The binder covers a patch on a RidA family protein from Acetobacteraceae, made up of one face of a helix, the neighboring strands and the loops beside them. Aromatic and aliphatic side chains fill the middle, with aspartates at one edge and arginines at the other.

Target sequence: MISGTFAPAAIEHRAPLNRPREVRVRRVTGFDRSRNGFSRRLSDQCRQALRNGADSLATAGLSMQDVVRVVYLVRDADAFPACFPFLRDAFGEARPAATLRFVDGFDVDGMQIELELFARAGVSEPDRGTRLRDD

The binder is a nanobody (VHH) of 119 residues.

Starting sequence: QVQLVESGGGLVQAGGSLRLSCAASGSISRISIMGWYRQAPGKQRELVATINMKGRTNYADSVKGRFTISRDNAKNTVYLQMNSLKPEDTAVYYCRHEAMTQGGLLDYWGQGTQVTVSS

The two are predicted to dock like this:
Amino acid sequence: MISGTFAPAAIEHRAPLNRPREVRVRRVTGFDRSRNGFSRRLSDQCRQALRNGADSLATAGLSMQDVVRVVYLVRDADAFPACFPFLRDAFGEARPAATLRFVDGFDVDGMQIELELFARAGVSEPDRGTRLRDD
Amino acid sequence: QVQLVESGGGLVQAGGSLRLSCAASGSISRISIMGWYRQAPGKQRELVATINMKGRTNYADSVKGRFTISRDNAKNTVYLQMNSLKPEDTAVYYCRHEAMTQGGLLDYWGQGTQVTVSS
């Protein structure tokens, strides 16, 4: 077992020109620097992972509101709904698409959840070629 | 789409009991949770109890030992048995259904049912 050293989330930048930038934040965990480890409860790890993901996105000038898709790796599927309040608070109106994957465990002791965030850099603009909005 | 129909509210004297029901219909996700919230006049809506698809429950401290949440998965119905009712339990009780779907986290609320506990 590799000792539980801090492992920051990785950002990948997509190629530029004439396209909205996509930012992918991989391996977002609930590692808590203040305790040098992981909280015991899944929901606390989820809350910390969301903070860590937001911090990573901020380095690229993005927020959780820019997230369009999340992959959730979760050990205990039955406990996952305890995370819902924190997901709602973090994503708000964005409401990203979701892929759930249930795993038997992680290589790090105590780890219960990992996220991958897909954000789109760019614009909160009306559709181009727009028809009248119904809202 | 999920629709929630609540029933069972009413007027009861302190110390009495009521049983609320919330029937859910439509597309019910496997990864979901149902529960009851309440809102008294002039107060914020607060959690009362939740239950997941496997029957794992959670309760607000103010109702532990007096209220019991349960579910009938065949009917997609969740119940709240409220015993030893106090005037402080007077509120509109709302059923809530939360589910994680491919379209993201979804949230549904019932219209509410009034519970009034008289002294």

Numbering is sequential along each chain rather than by an antibody scheme. All structures and outcomes are computed, with each effect judged by comparing predicted interfaces, and none is measured. Each step mutates the parent, the best binder so far, and is compared with it.

## Step 1: position 104

Mutating glycine 104 to serine in CDR3 is predicted to weaken binding. The glycine lies lightly against target Pro96, Ala97 and Ala98, while serine grazes only Ala98. The backbone hydrogen bond to target Ala98 passes from binder Gln102 to Gly103, suggesting that the added side chain rearranges the loop. Glycine stays.

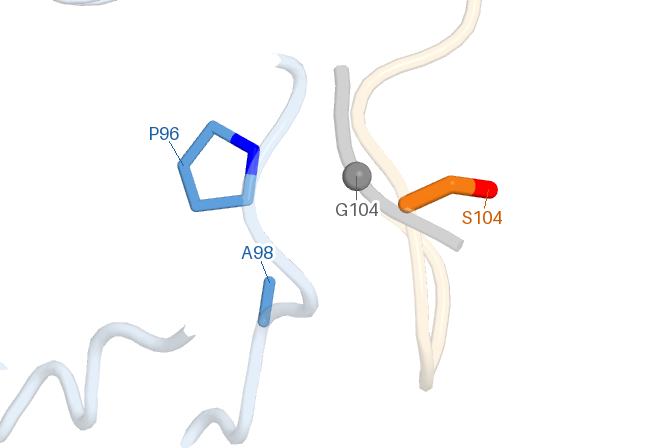
Glycine 104 to serine near target Pro96 and Ala98, with the old side chain in gray, the new in orange and target residues in blue. Each close-up shows one of several predicted models, with close polar atoms joined by dashes; only those that persist from model to model count as bonds in the text.

## Step 2: position 32

Changing serine 32 to tyrosine in CDR1 is computed to be favorable. Both residues only brush target Pro81 and Phe84, but binder Met53 now packs against Pro81. The ring may therefore help indirectly, by positioning the neighboring CDR2. This design becomes the parent.

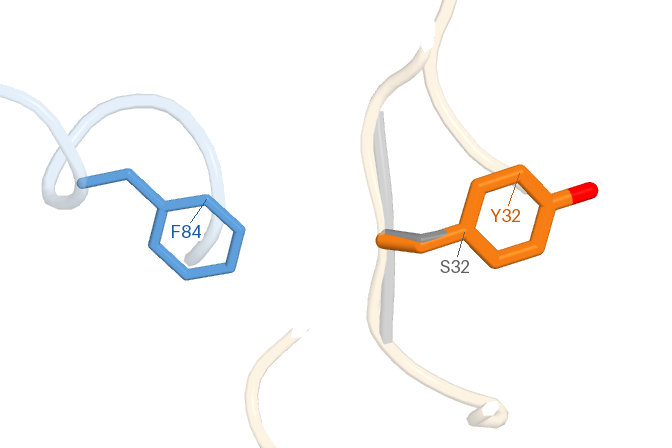
Serine 32 to tyrosine, with target Phe84.

## Step 3: position 32

With tyrosine 32 mutated to asparagine, the binder is predicted to bind much more weakly. Asparagine makes no lasting target contact, the binder shifts, and its Met53 leaves target Pro81. This fits a supporting role for the ring, and tyrosine is kept.

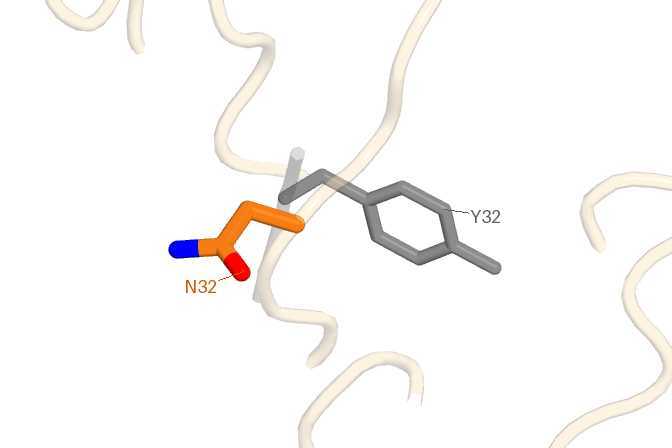
Tyrosine 32 to asparagine, with the old binder laid onto the new pose and no target residue near enough to draw.

## Step 4: position 99

The CDR3 mutation alanine 99 to glutamate is predicted to be advantageous. Either residue makes only marginal contact with target Phe84, so the contacts do not explain the gain. Glu99 is carried forward.

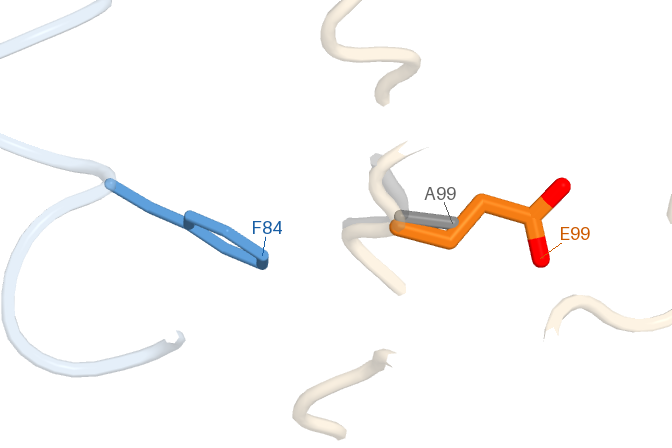
Alanine 99 to glutamate, with target Phe84.

## Step 5: positions 104 and 105

Glycine 104 to glutamate and leucine 105 to asparagine are together computed to be strongly unfavorable. In the parent, binder Leu105 rests on target Phe84 and Arg88, whereas the variant cannot be placed reliably. Losing a hydrophobic contact and constraining the loop are both plausible causes. Neither mutation is kept.

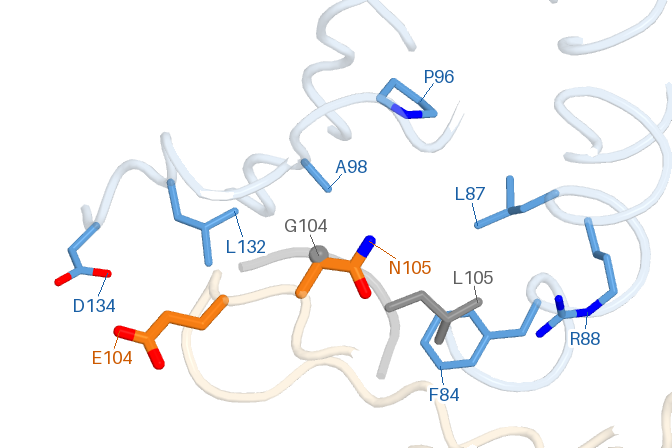
Glycine 104 to glutamate and leucine 105 to asparagine, with target residues including Phe84, Leu87, Arg88 and Pro96.

## Step 6: position 53

Weaker binding is predicted for methionine 53 to leucine in CDR2. Methionine packs against target Asp78 and Pro81, but the shorter, branched leucine just grazes Asp78 and probably lacks the reach for Pro81. A salt bridge gained between binder Lys54 and target Asp78 does not compensate, so methionine remains.

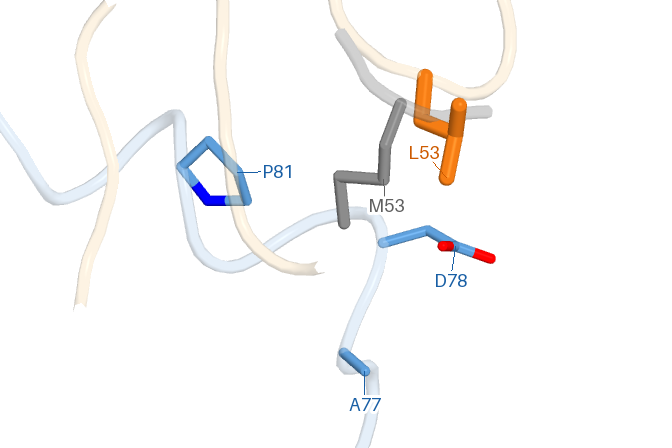
Methionine 53 to leucine, with target Ala77, Asp78 and Pro81.

## Step 7: position 106

Leucine 106 to proline in CDR3 is predicted to be very damaging. A faint contact with target Arg88 disappears, and binder Ile31 comes away from target Phe80. So little direct contact is at stake that proline more likely acts by distorting the backbone. The parent stands.

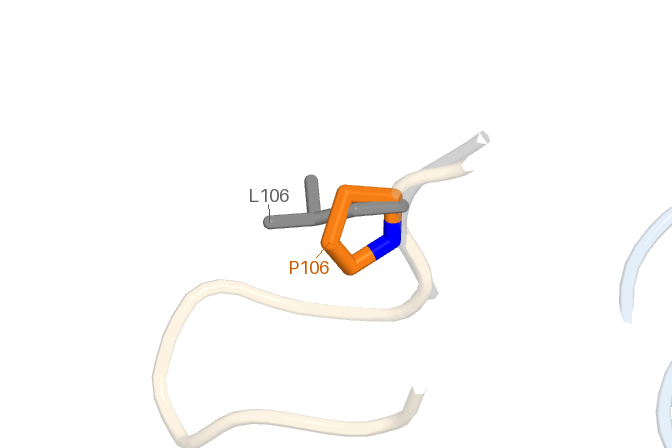
Leucine 106 to proline, with no target residue near enough to draw.

## Step 8: position 99

Mutating glutamate 99 to tryptophan is computed to be highly unfavorable. The glutamate merely skims target Phe84, yet the variant has no dependable binding pose. Since alanine and glutamate both allow one, the bulky indole may not fit here. Glutamate is retained.

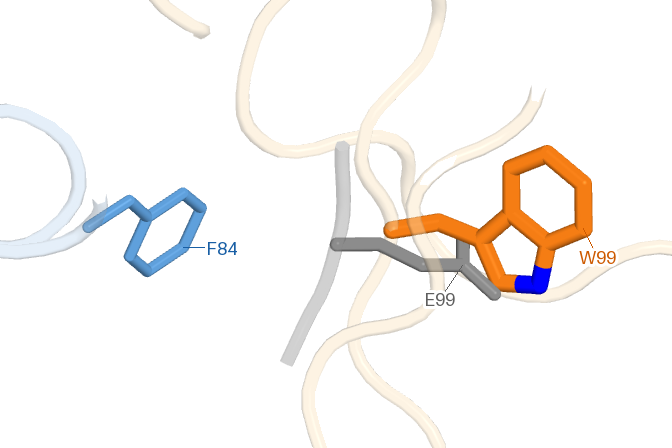
Glutamate 99 to tryptophan near target Phe84, with the variant laid onto the earlier design's pose.

## Step 9: positions 103 and 105

A binder combining glycine 103 to aspartate with leucine 105 to serine is predicted to bind far more weakly. Like the glycine, aspartate only skirts the target around Pro96. Serine hydrogen-bonds to target Arg88 but gives up the leucine's packing on Phe84, and binder Met100 loses target Ala98. Reduced hydrophobic contact is a likely cause, although the two effects cannot be separated. Both mutations are dropped.

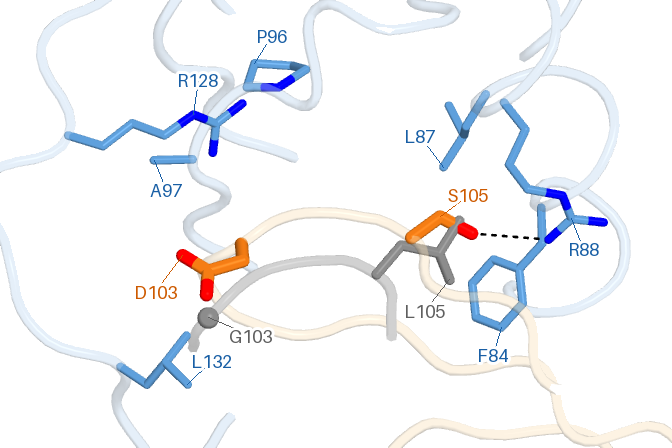
Glycine 103 to aspartate and leucine 105 to serine, with target residues including Phe84, Arg88, Pro96 and Ala97.

## Step 10: position 104

Glycine 104 to arginine is predicted to be severely damaging. The new side chain grazes only target Arg95, a like charge. Binder Ile31 loses target Phe80 and Leu100, and binder Met100 loses target Tyr72, despite a new salt bridge from binder Arg56 to target Asp76. As with serine, replacing the glycine appears to disturb packing elsewhere. The parent is unchanged.

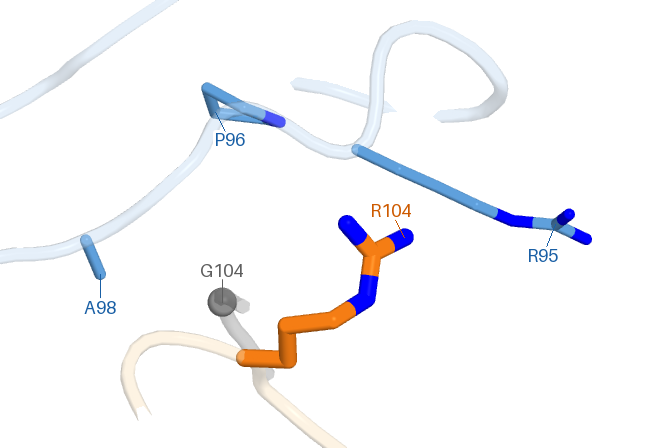
Glycine 104 to arginine, with target Arg95, Pro96 and Ala98.

## Step 11: position 53

The mutation methionine 53 to glycine is computed to be unfavorable. Packing against target Asp78 and Pro81 vanishes with the side chain, and nothing replaces it. Together with the leucine result, this suggests that reaching Pro81 matters. Methionine stays.

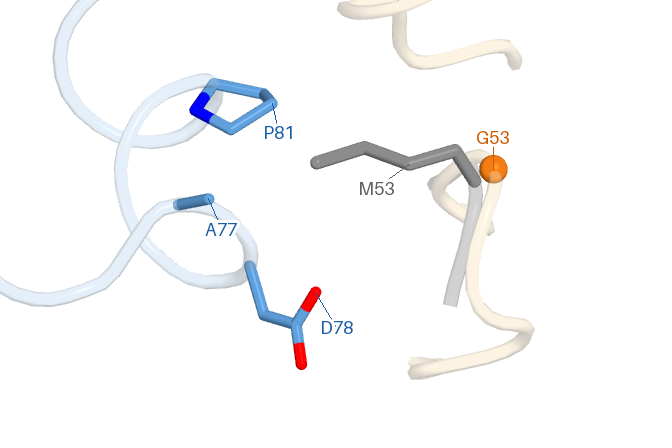
Methionine 53 to glycine, with target Ala77, Asp78 and Pro81.

## Step 12: positions 31 and 103

Much weaker binding is predicted when isoleucine 31 to leucine is paired with glycine 103 to serine. In CDR1, isoleucine packs against target Phe80, Leu100 and Phe102, while leucine holds only Phe102. Serine keeps the glycine's light contacts. This points to side-chain shape at binder position 31, though that mutation is not tested alone. The pair is discarded.

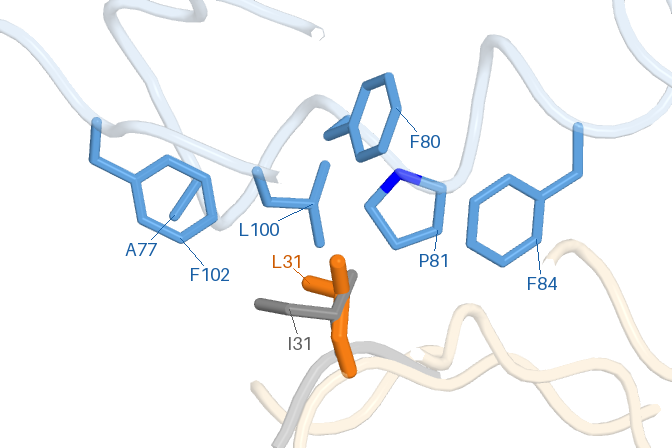
Isoleucine 31 to leucine, with target residues including Phe80, Leu100 and Phe102.

## Step 13: positions 54 and 103

With lysine 54 to alanine and glycine 103 to alanine, the binder is predicted to bind more tightly. Binder Ala54 still packs on target Asp78, and binder Ala103 still brushes target Arg95, Pro96 and Ala97. Nearby, binder Arg56 gains a salt bridge to target Asp76. Removing the lysine may make room for that arginine, or alanine may steady CDR3, but neither mutation can be credited alone. Both enter the parent.

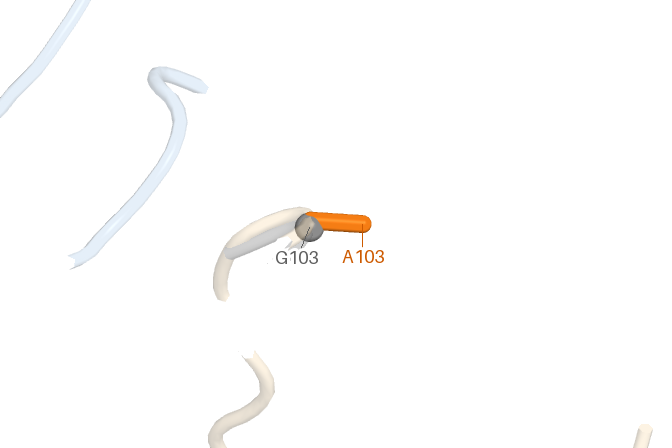
Glycine 103 to alanine, with no target residue near enough to draw.

## Step 14: position 105

On its own, leucine 105 to valine is computed to be strongly unfavorable. Valine keeps target Phe84 but exchanges Arg88 for Leu87. The binder shifts, and its Ile31 loses target Leu100. Hydrophobicity alone seems insufficient here, with leucine's length and shape helping to set the pose. Leucine is kept.

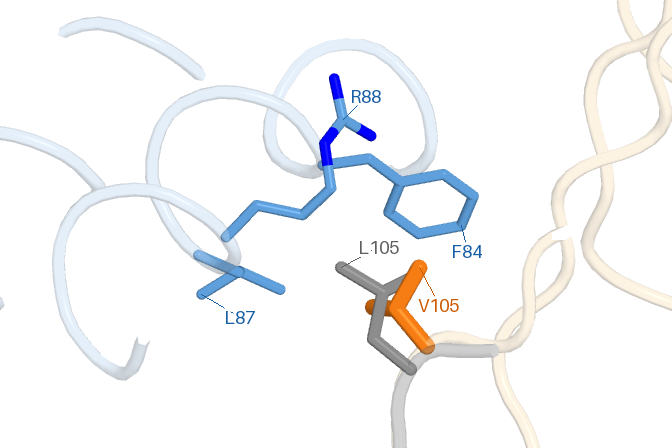
Leucine 105 to valine, with target Phe84, Leu87 and Arg88.

## Step 15: positions 103 and 104

Alanine 103 to tyrosine together with glycine 104 to tryptophan is predicted to be very damaging. Tyrosine stays peripheral, while tryptophan packs extensively against target Leu87, Phe91, Arg95 and Pro96. Binder Ile31, however, trades target Phe80 for Pro81. The added bulk may win contacts at the rim at the expense of central fit. Neither mutation is adopted.

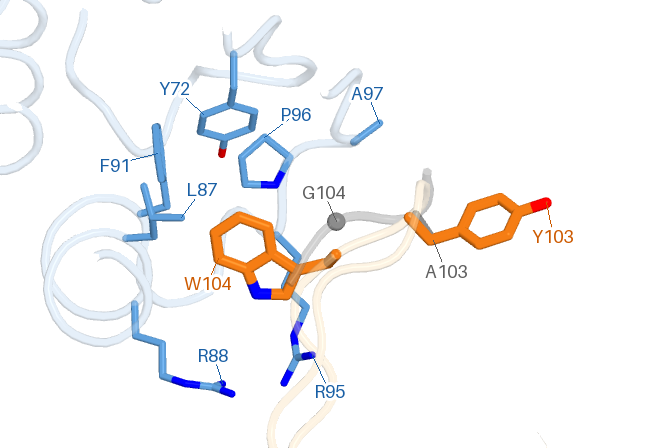
Alanine 103 to tyrosine and glycine 104 to tryptophan, with target residues including Leu87, Phe91, Arg95 and Pro96.

## Step 16: positions 56 and 104

The combination of arginine 56 to lysine and glycine 104 to aspartate is predicted to bind far more weakly. In CDR2, arginine forms a salt bridge with target Asp76 and packs on Asp78 and Ala79; lysine has the same charge but holds none of these contacts. Aspartate gains a salt bridge to target Arg95, while binder Asn52 loses target Pro81. Either mutation could be responsible, and the parent stands.

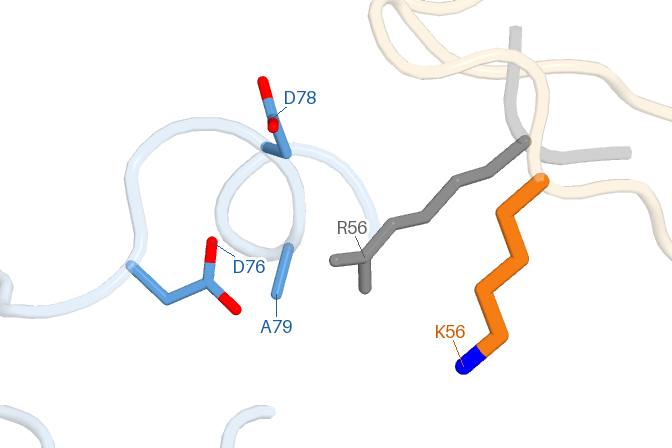
Arginine 56 to lysine, with target Asp76, Asp78 and Ala79.

## Step 17: positions 31 and 98

Isoleucine 31 to phenylalanine plus glutamate 98 to tryptophan is computed to be highly unfavorable, and no trustworthy pose emerges. In the parent, the isoleucine fits against target Phe80, Leu100 and Phe102, and the CDR3 glutamate packs on target Phe84 while pairing with Arg88. The rings may crowd these sites, and tryptophan cannot supply the negative charge. Both mutations are rejected.

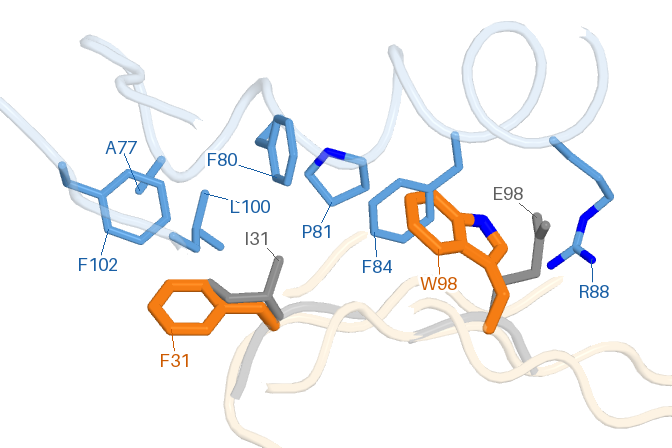
Isoleucine 31 to phenylalanine and glutamate 98 to tryptophan, laid onto the earlier design's pose, with target residues including Phe80, Phe84, Arg88 and Phe102.

## Step 18: positions 53 and 56

Methionine 53 to tyrosine with arginine 56 to isoleucine is predicted to weaken binding. Tyrosine keeps the packing on target Pro81 and hydrogen-bonds to the backbone of target Ala77. Isoleucine retains target Asp78 but loses Ala79 and the Asp76 salt bridge. That loss may outweigh the new hydrogen bond, though the mutations are not separated. The parent is retained.

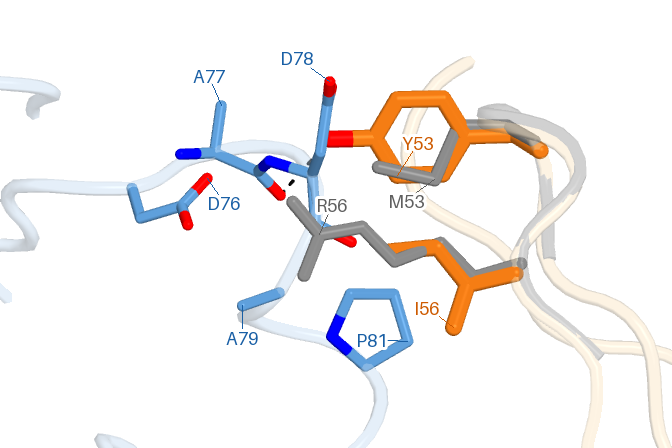
Methionine 53 to tyrosine and arginine 56 to isoleucine, with target Asp76, Ala77, Asp78, Ala79 and Pro81.

## The resulting design

The best design comes from step 13 and carries serine 32 to tyrosine, lysine 54 to alanine, alanine 99 to glutamate and glycine 103 to alanine. Its interface is modelled with confidence, and it is predicted to bind much more tightly than the starting nanobody.

Final sequence: QVQLVESGGGLVQAGGSLRLSCAASGSISRIYIMGWYRQAPGKQRELVATINMAGRTNYADSVKGRFTISRDNAKNTVYLQMNSLKPEDTAVYYCRHEEMTQAGLLDYWGQGTQVTVSS

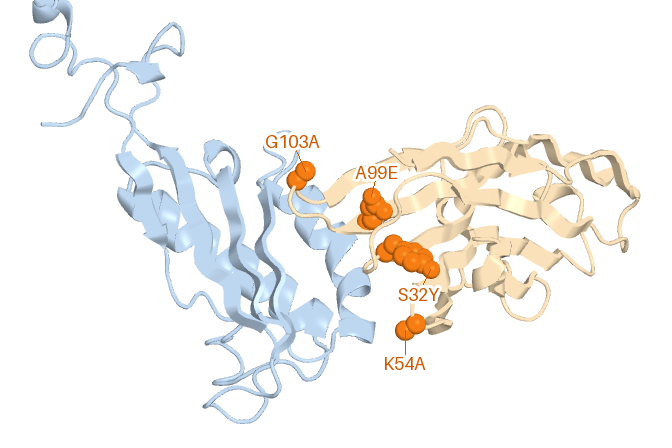
The final complex, with the target in pale blue, the binder in pale orange and side chains that differ from the start as orange spheres.

## What this target wants

At the hydrophobic center, the predictions favor closely fitted nonpolar side chains. Binder Ile31 meets target Phe80, Leu100 and Phe102; binder Ile33 covers target Pro81 and Phe84; binder Met100 spans target Tyr72, Phe80, Phe84 and Ala98; and binder Leu105 rests on target Phe84 and Arg88.

At the edges they favor complementary charge, with binder Arg56 facing target Asp76, and binder Glu98 and Asp107 facing target Arg88. Binder Asn52 and Gln102 add hydrogen bonds to the backbone of target Asp78 and Ala98, respectively. The binder also does best with a long side chain at 53 that reaches target Pro81, tyrosine at 32, glutamate at 99, glycine at 104 and the alanine pair at 54 and 103.

The predictions argue against replacing binder Gly104, shortening Leu105 or Met53, or placing proline at 106 or tryptophan at 99. Variants that alter binder Ile31 or Arg56 also fare worse, though each carries a second mutation. A new salt bridge or a large ring at the rim is not expected to help if the central packing loosens.